The binder covered a largely helical surface of a DUF1722 domain-containing protein from Nitrosopumilus. Segments from both ends of the target chain formed this site, which mixed aromatic and aliphatic side chains with charged ones.

Target sequence: MLSQDSLKFADIRNYVLERFEDVKTNPSMNKLVKFHTFNKFLFMACSQIELNKLGKIVANQEKLQTKDVLDSYEKHLKNILSKTPTRSRHANVLRRMYGHFNKKIPKSEQKTIEHLISEYQNNNITLSDMLYKLRTITSDIDNMYVVKQSYFLLFADKI

Starting design, a 64-residue minibinder: MKTSKEKEYDQFLRYFKIMRLVAIVKKSKGVSFEEALKEVKEKYPDLQYNKKITEEDYKEDINL

Computed backbone of the complex, before any changes:
Amino acid sequence: MLSQDSLKFADIRNYVLERFEDVKTNPSMNKLVKFHTFNKFLFMACSQIELNKLGKIVANQEKLQTKDVLDSYEKHLKNILSKTPTRSRHANVLRRMYGHFNKKIPKSEQKTIEHLISEYQNNNITLSDMLYKLRTITSDIDNMYVVKQSYFLLFADKI
Amino acid sequence: MKTSKEKEYDQFLRYFKIMRLVAIVKKSKGVSFEEALKEVKEKYPDLQYNKKITEEDYKEDINL
């Protein structure tokens, strides 16, 4: 049997691809934008370069038809999801998530979170431990963007 | 005691985790929504949501 870590990201890939099939079923640019926004941190953990390409496709400055946008998006979506996140990419995502709410919490909590991100990057705590702590803090503040990100929800893997 | 916002977020987390597991089972096994949901409920009986989950909810809640 394959390792638990390998199977776990494959499960995340399967989830995201299945949800994208639903976007294609009754397509609209609004659905694509919502899909893209929901997954932004997950994509960042996979590849910032590929995330930027996906963002340009969603912006659709050339005003292509929705079907053509979705075809292009799907190609790049499959590519970005082939890139398993690394520890340093996870640390970058954690810093970006923190940046969305850091001014809403006391400085003592700010210092605690910054220390925990450093401990994660130095391999002193697990990603799960880090995200559990963030869940505890974010449940005290009303930041629906961060707490609804697929990244937060998929990698925490706790209720 | 949990606040109203904390209770709402807990239900949202349960809903999302069920939907995630359903999507994973559907994709990996090529089964229907109903079969995937049945498997998820059997495998994770402690993962309960306070409302009925329908296939229409699954299709409409692309982001959740």
């Amino acid at each position: 049997m394959l390792s638990q870590d390998s199977l776990k990201f494959a499960d995340i890939r399967n989830y995201v691809l299945e949800r994208f099939e639903d976007v294609k079923t009754n397509p609209s640019m609004n659905k694509l934008v919502k899909f893209h926004t929901f997954n932004k941190f997950l994509f960042m953990a996979c590849s910032q370069i590929e995330l930027n390409k996906l963002g340009k496709i969603v912006a659709n400055q050339e005003k292509l038809q929705t079907k053509d946008v979705l075809d292009s998006y799907e190609k790049h979506l499959k590519n970005i999801l082939s890139k398993t996140p690394t520890r340093s990419r996870h640390a970058n995502v954690l810093r970006r998530m923190y940046g969305h709410f850091n001014k809403k919490i006391p400085k003592s909590e700010q210092k605690t979170i910054e220390h925990l991100i450093s401990e994660y990057q130095n391999n002193n705590i697990t990603l799960s431990d880090m995200l559990y702590k963030l869940r505890t803090i974010t449940s005290d503040i009303d930041n629906m963007y961060v707490v609804k990100q697929s990244y937060f929800l998929l990698f925490a893997d706790k209720i | 005691m949990k606040t109203s916002k904390e209770k709402e977020y807990d239900q949202f987390l349960r809903y999302f985790k069920i939907m995630r597991l359903v999507a994973i089972v559907k994709k990996s096994k090529g089964v229907s929504f109903e079969e995937a949901l049945k498997e998820v409920k059997e495998k994770y009986p402690d993962l309960q949501y306070n409302k009925k989950i329908t296939e229409e909810d699954y299709k409409e809640d692309i982001n959740l």

The binder's first helix supplied most of the starting interface, and its third helix and C-terminal tail added the rest. All structures and outcomes here were computed, and none was tested by experiment.

The first mutant changed F to L at position 16, and predicted affinity rose sharply. On the binder's first helix, F16 had lain against target Y15, F38, L153 and L154, whereas leucine met K148 and L153 in a shifted pose. Binder Y9 gained a hydrogen bond to target T138 and binder L13 reached target V147, though binder K5 lost its salt bridge to target D142. The smaller side chain may have let the helix settle more favorably. This became the best design so far.

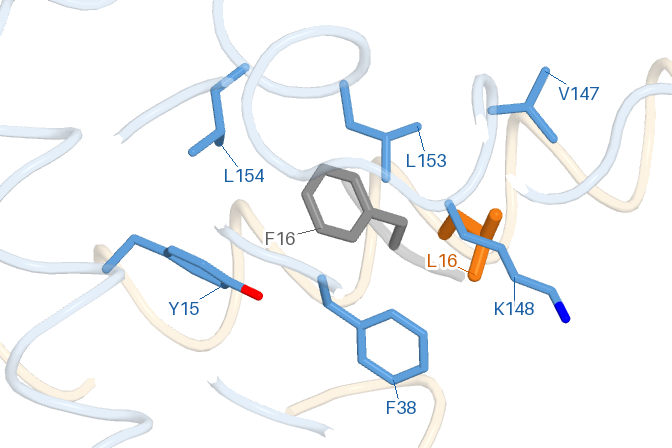
F to L at position 16 near target Y15, F38, K148 and L153, with the old side chain gray, the new one orange and target residues blue. Dashes in these pictures mark polar contacts in a single prediction; the text follows the consensus of the predictions, so the two can differ.

Adding F to K at position 12 and L to F at position 64 was predicted to stabilize the complex. In the first helix, K12 kept the contact with target M144 but not K148. At the tail's end, F64 rested on target F38, replacing leucine's contacts with target Y15 and K31. Binder D61 also gained a salt bridge to target R19. Aromatic packing may have helped, but neither substitution was tested alone. Both were carried forward.

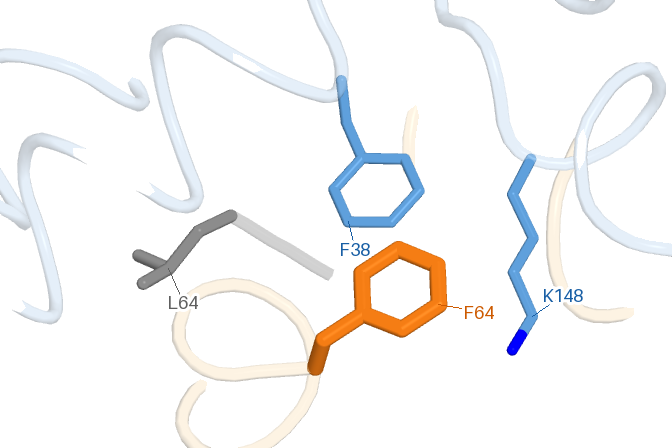
L to F at position 64 near target F38 and K148, with the old binder laid onto the new pose.

A mutant with K to V at position 27 and N to D at position 63 came out behind in the prediction. Valine retained lysine's contacts with target N14 and E18 but had no charge to complement the glutamate. In the tail, D63 lost asparagine's backbone hydrogen bond to target K34 and only grazed target R19. Either change could have been responsible, and neither was kept.

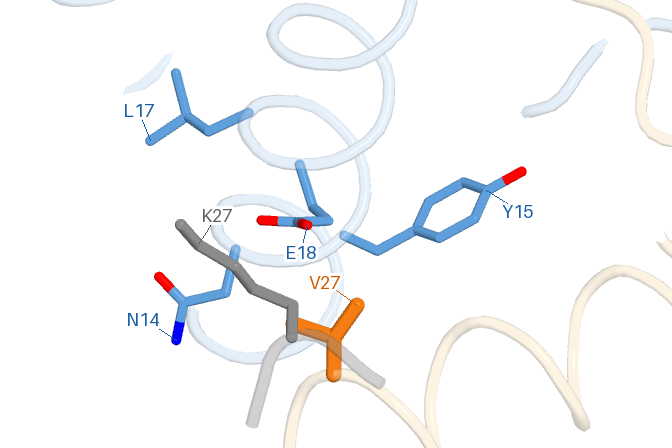
K to V at position 27 beside target N14 and E18.

The substitution of K to E at position 17 was predicted to diminish binding greatly and was discarded. From the first helix, K17 had hydrogen-bonded to the target backbone at L153 and A156 and leaned on I159. With glutamate, the binder could not be placed reliably. Lysine can donate hydrogen bonds to backbone carbonyls and a carboxylate cannot, which probably contributed.

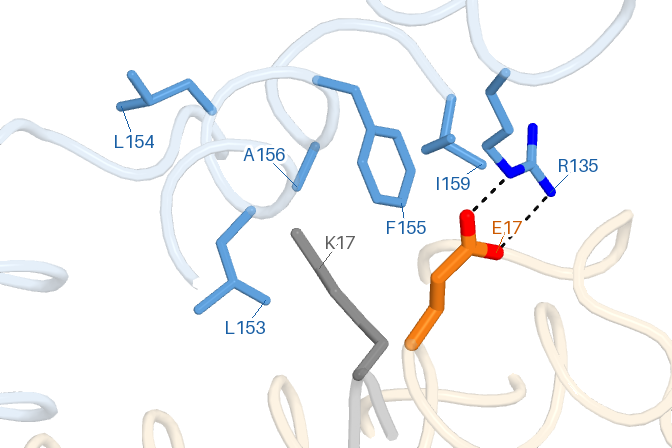
K to E at position 17 with target L153, A156 and I159.

With L to T at position 16 and L to Y at position 21, predicted affinity fell steeply. Threonine still touched target L153, while binder position 21, also in the first helix, traded target L7 for L2. The pose moved, separating binder Y9 from target T138 and binder L13 from target V147. A polar, beta-branched residue may have suited position 16 poorly, though the tyrosine could share the blame. Both leucines stayed.

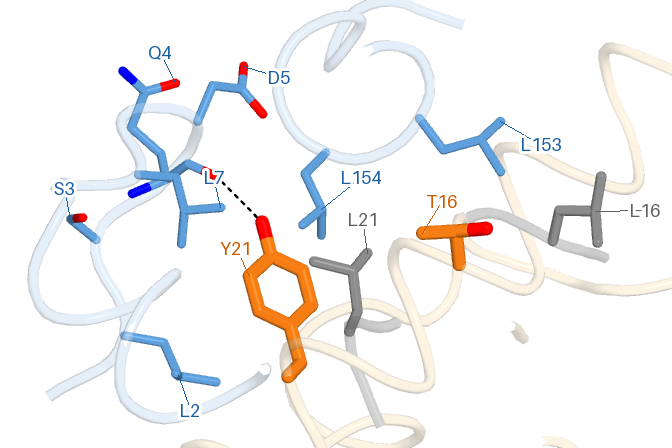
L to T at position 16 and L to Y at position 21 with target L2, L7 and L153.

Combining L to V at position 16 with A to I at position 23 was predicted to destabilize the complex severely. Valine touched target F152 and I159 as well as L153. Binder A23 had sat against target Y15, E18 and R19, but isoleucine faced L7, Y15 and L153. The binder shifted, and its K17 lost the hydrogen bond to target L153. The new hydrophobic contacts apparently did not repay that displacement, and the pair was dropped.

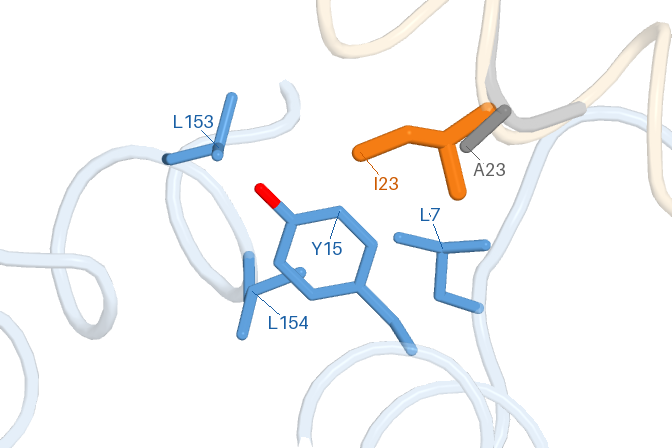
A to I at position 23 near target L7, Y15 and L153, with the old binder overlaid on the new pose.

The mutant carrying K to W at position 17 and K to F at position 27 came out far behind in the prediction and was set aside. Binder K17 had held the target backbone at L153 and A156, and binder K27 had lain along target N14 and E18. No dependable pose emerged with the aromatics. The resemblance to the glutamate mutant suggested the loss of K17 as a cause, without clearing position 27.

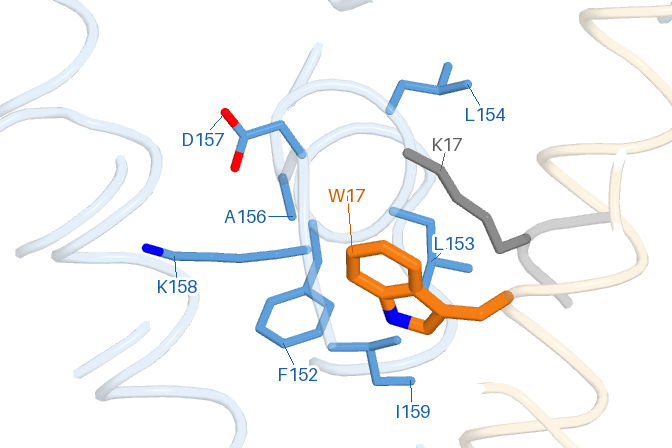
K to W at position 17 among target L153, A156 and I159.

Together, R to A at position 20 and N to K at position 63 were predicted to boost binding. In the first helix, arginine had contacted target Y15, L153 and L154, and alanine kept only Y15. Binder K63 gave up the backbone hydrogen bond to target K34 and found no lasting partner. Elsewhere, binder L13, R14 and Y44 gained target F152, L2 and Q4, respectively. Removing a long side chain may have improved the overall fit, although the two effects were not separated. This became the best design so far.

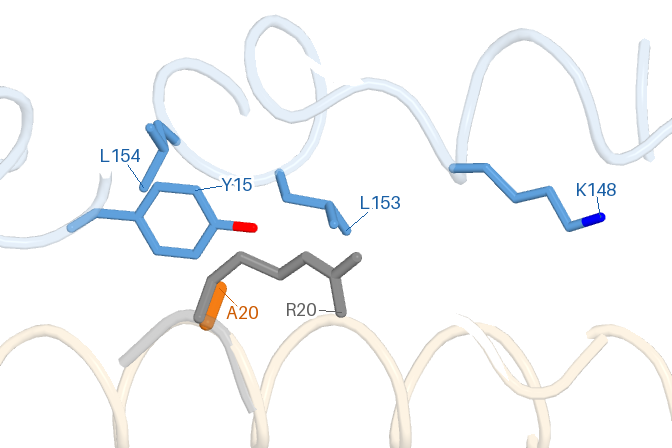
R to A at position 20 facing target Y15, L153 and L154.

After L to M at position 16 and D to V at position 61, predicted affinity fell. Methionine met the same target residues as leucine: V147, K148 and L153. In the tail, valine could not replace aspartate's salt bridge to target R19 and scarcely reached that residue. Binder K26 also lost its salt bridge to target E18. These losses plausibly mattered, although other charge pairs formed. Neither substitution was retained.

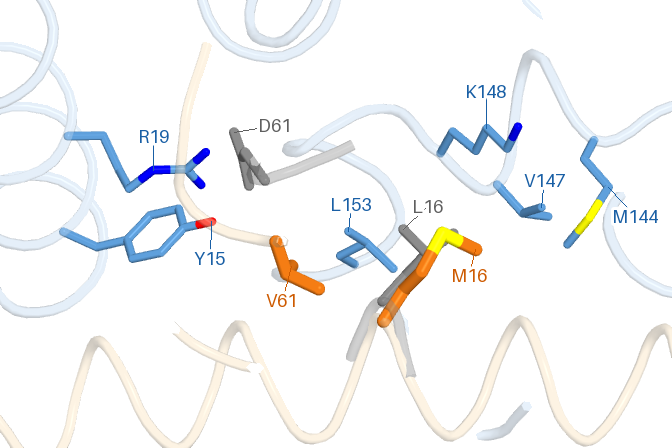
L to M at position 16 and D to V at position 61 with target R19, V147, K148 and L153.

Changing Y to L at position 9 and D to W at position 46 was predicted to destabilize the complex markedly. Early in the first helix, Y9 had nestled among target T138, S139, D142, N143, M144 and V147, hydrogen-bonding to T138 and the N143 backbone. Leucine, shorter and lacking a hydroxyl, reached only S139. In a binder loop, D46 had brushed target L2, while tryptophan contacted target Q4. That gain seemed small beside the tyrosine's loss, and both substitutions were rejected.

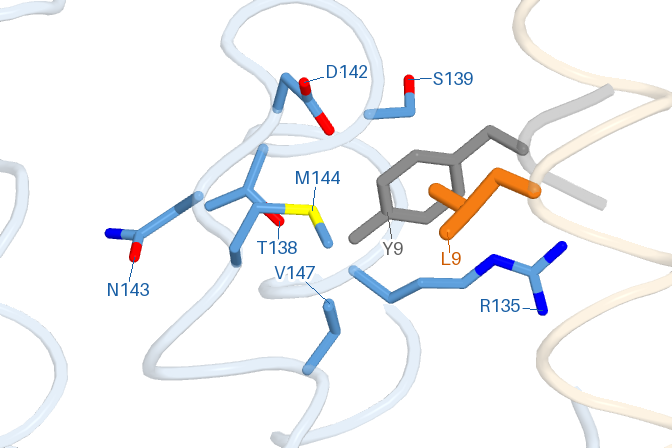
Y to L at position 9 with target T138, S139, N143 and V147.

On its own, I to L at position 24 came out far behind in the prediction. This first-helix residue kept target L7, D11 and Y15 and added L154, so its own contacts did not explain the result. Elsewhere, binder R14, L16 and K26 lost contact with target L2, V147 and E18, respectively, hinting that the altered branching affected how the helix sat. Isoleucine stayed.

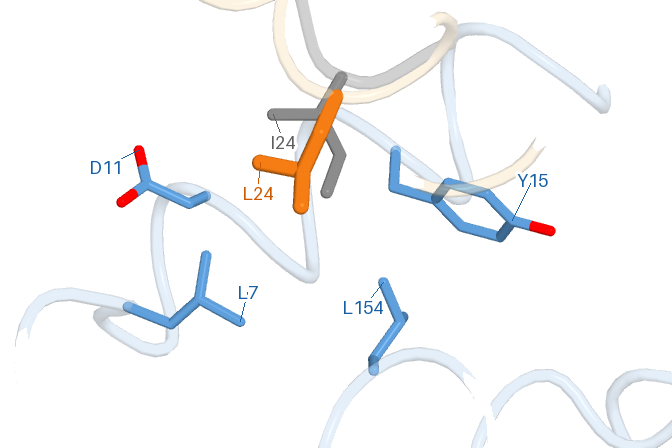
I to L at position 24 against target L7, D11, Y15 and L154.

The pairing of L to N at position 21 and F to W at position 64 was predicted to diminish binding. Binder position 21 hardly engaged the target with either side chain. Binder F64 by now made a backbone hydrogen bond to target K148, whereas tryptophan only skimmed target K34, F38 and K148. Binder D61 also lost its salt bridge to target R19, so the larger ring may have unsettled the tail. The pair was not kept.

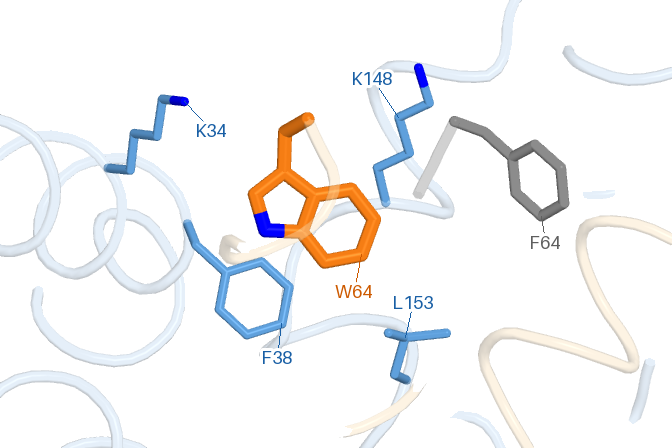
F to W at position 64 near target K34, F38 and K148, with the old binder superimposed on the new pose.

With D to W at position 61 alone, predicted affinity fell. Tryptophan still lay against target R19 and made a backbone hydrogen bond to it, but the salt bridge was gone. The pose changed, and binder Y9 and L16 both left target V147. As with valine, the likely lesson was that this arginine preferred an acidic partner. Aspartate remained.

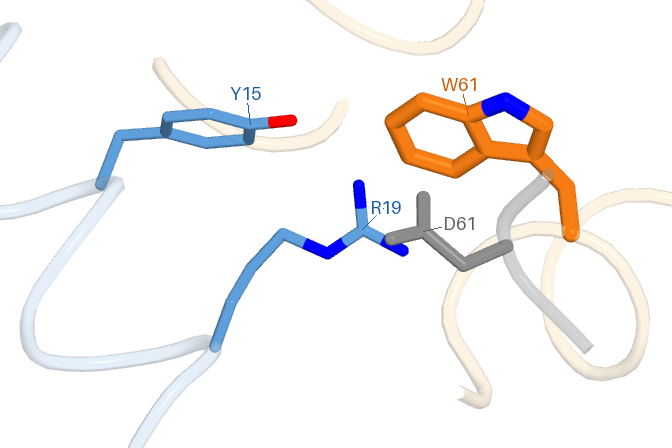
D to W at position 61 beside target Y15 and R19.

A mutant with E to L at position 6 and R to V at position 14 was predicted to destabilize the complex greatly. Binder E6 had sat near the like-charged target D140, and leucine made no stable contact. Binder position 14 switched from target L2 to I159. The binder moved, and its Y9 lost contact with target M144 and the hydrogen bond to the N143 backbone. Any relief of repulsion appeared to be outweighed, and neither first-helix substitution was adopted.

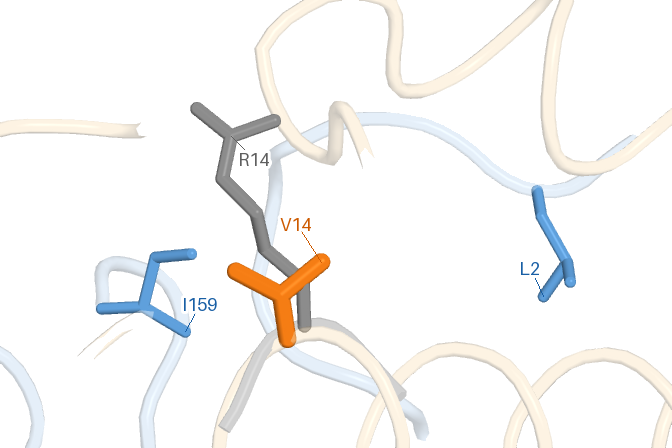
R to V at position 14 with target L2 and I159.

When Y to L at position 9 was joined by D to E at position 10, predicted affinity fell sharply. Leucine lost the tyrosine's hydrogen bonds and only grazed target S139 and V147. Binder D10 had formed a salt bridge with target R135, but the longer glutamate lay against target I159 instead. The large drop in both mutants lacking Y9 implicated that residue, though neither isolated it. Both substitutions were discarded.

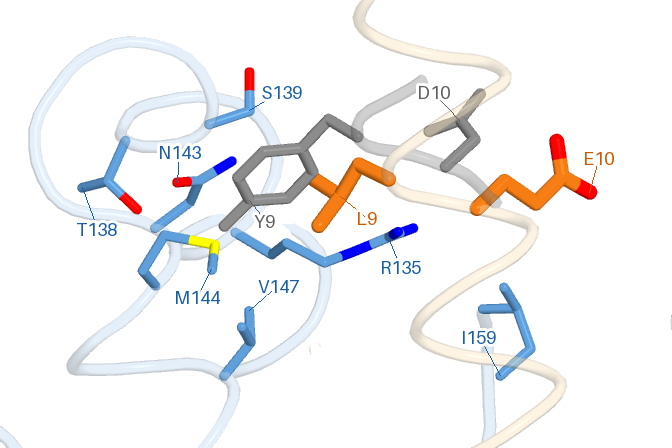
Y to L at position 9 and D to E at position 10 with target R135, T138, S139, V147 and I159.

The substitution of Y to L at position 58 came out far behind in the prediction and was not kept. From the third helix, Y58 had rested on target R19 and made a backbone hydrogen bond to it, while leucine barely reached it. The pose shifted, and binder Y9 lost its hydrogen bonds to target T138 and N143. A flat ring against the arginine may have helped position the whole binder.

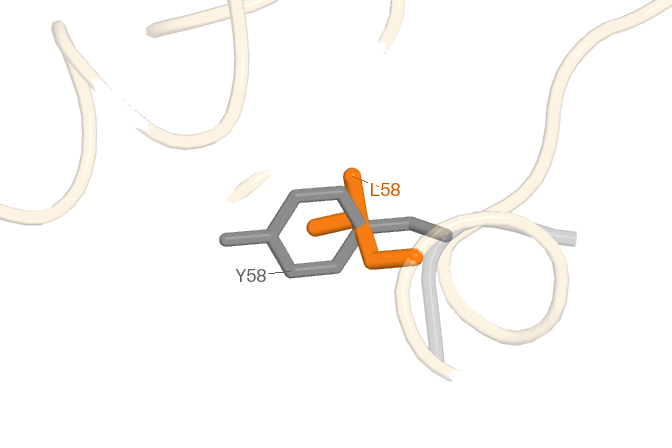
Y to L at position 58, with the old binder laid onto the new pose.

The best design overall carried F to K at position 12, F to L at position 16, R to A at position 20, N to K at position 63 and L to F at position 64. It came out far ahead of the start in the prediction, with a confidently modelled interface.

Final sequence: MKTSKEKEYDQKLRYLKIMALVAIVKKSKGVSFEEALKEVKEKYPDLQYNKKITEEDYKEDIKF

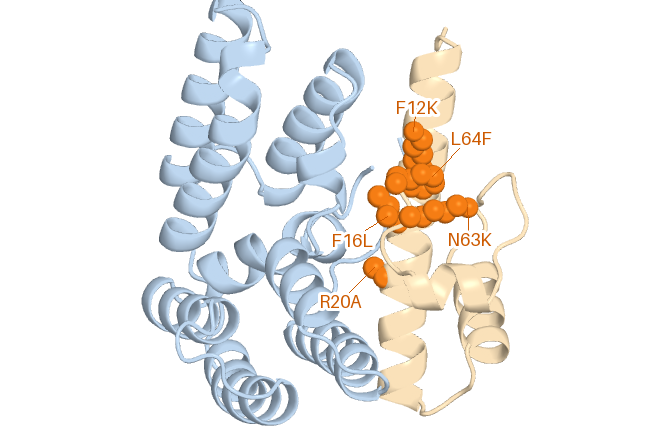
The whole final complex, with the target pale blue, the binder pale orange and side chains that differ from the start as orange spheres.

The predictions favored a first helix with moderately sized hydrophobic residues at its center. The clearest case was leucine at binder position 16, against target V147, K148 and L153. It far outperformed phenylalanine, while threonine, valine and methionine came out behind in paired substitutions. Binder L13 extended this patch, and A20, A23 and I24 covered target Y15, with isoleucine strongly preferred to leucine at position 24.

Around that center, the predictions favored specific polar anchors: tyrosine at binder position 9 for target T138 and N143, and lysine at 17 for the target backbone at L153 and A156. Target R19 was best served by tyrosine at 58 and aspartate at 61. Support for aspartate at 10 and phenylalanine at 64 came only from paired substitutions. The changes to avoid, by these predictions, were reversing the charge at 17, trading polar anchors for hydrophobic side chains, and adding local contacts at the expense of those along the rest of the helix.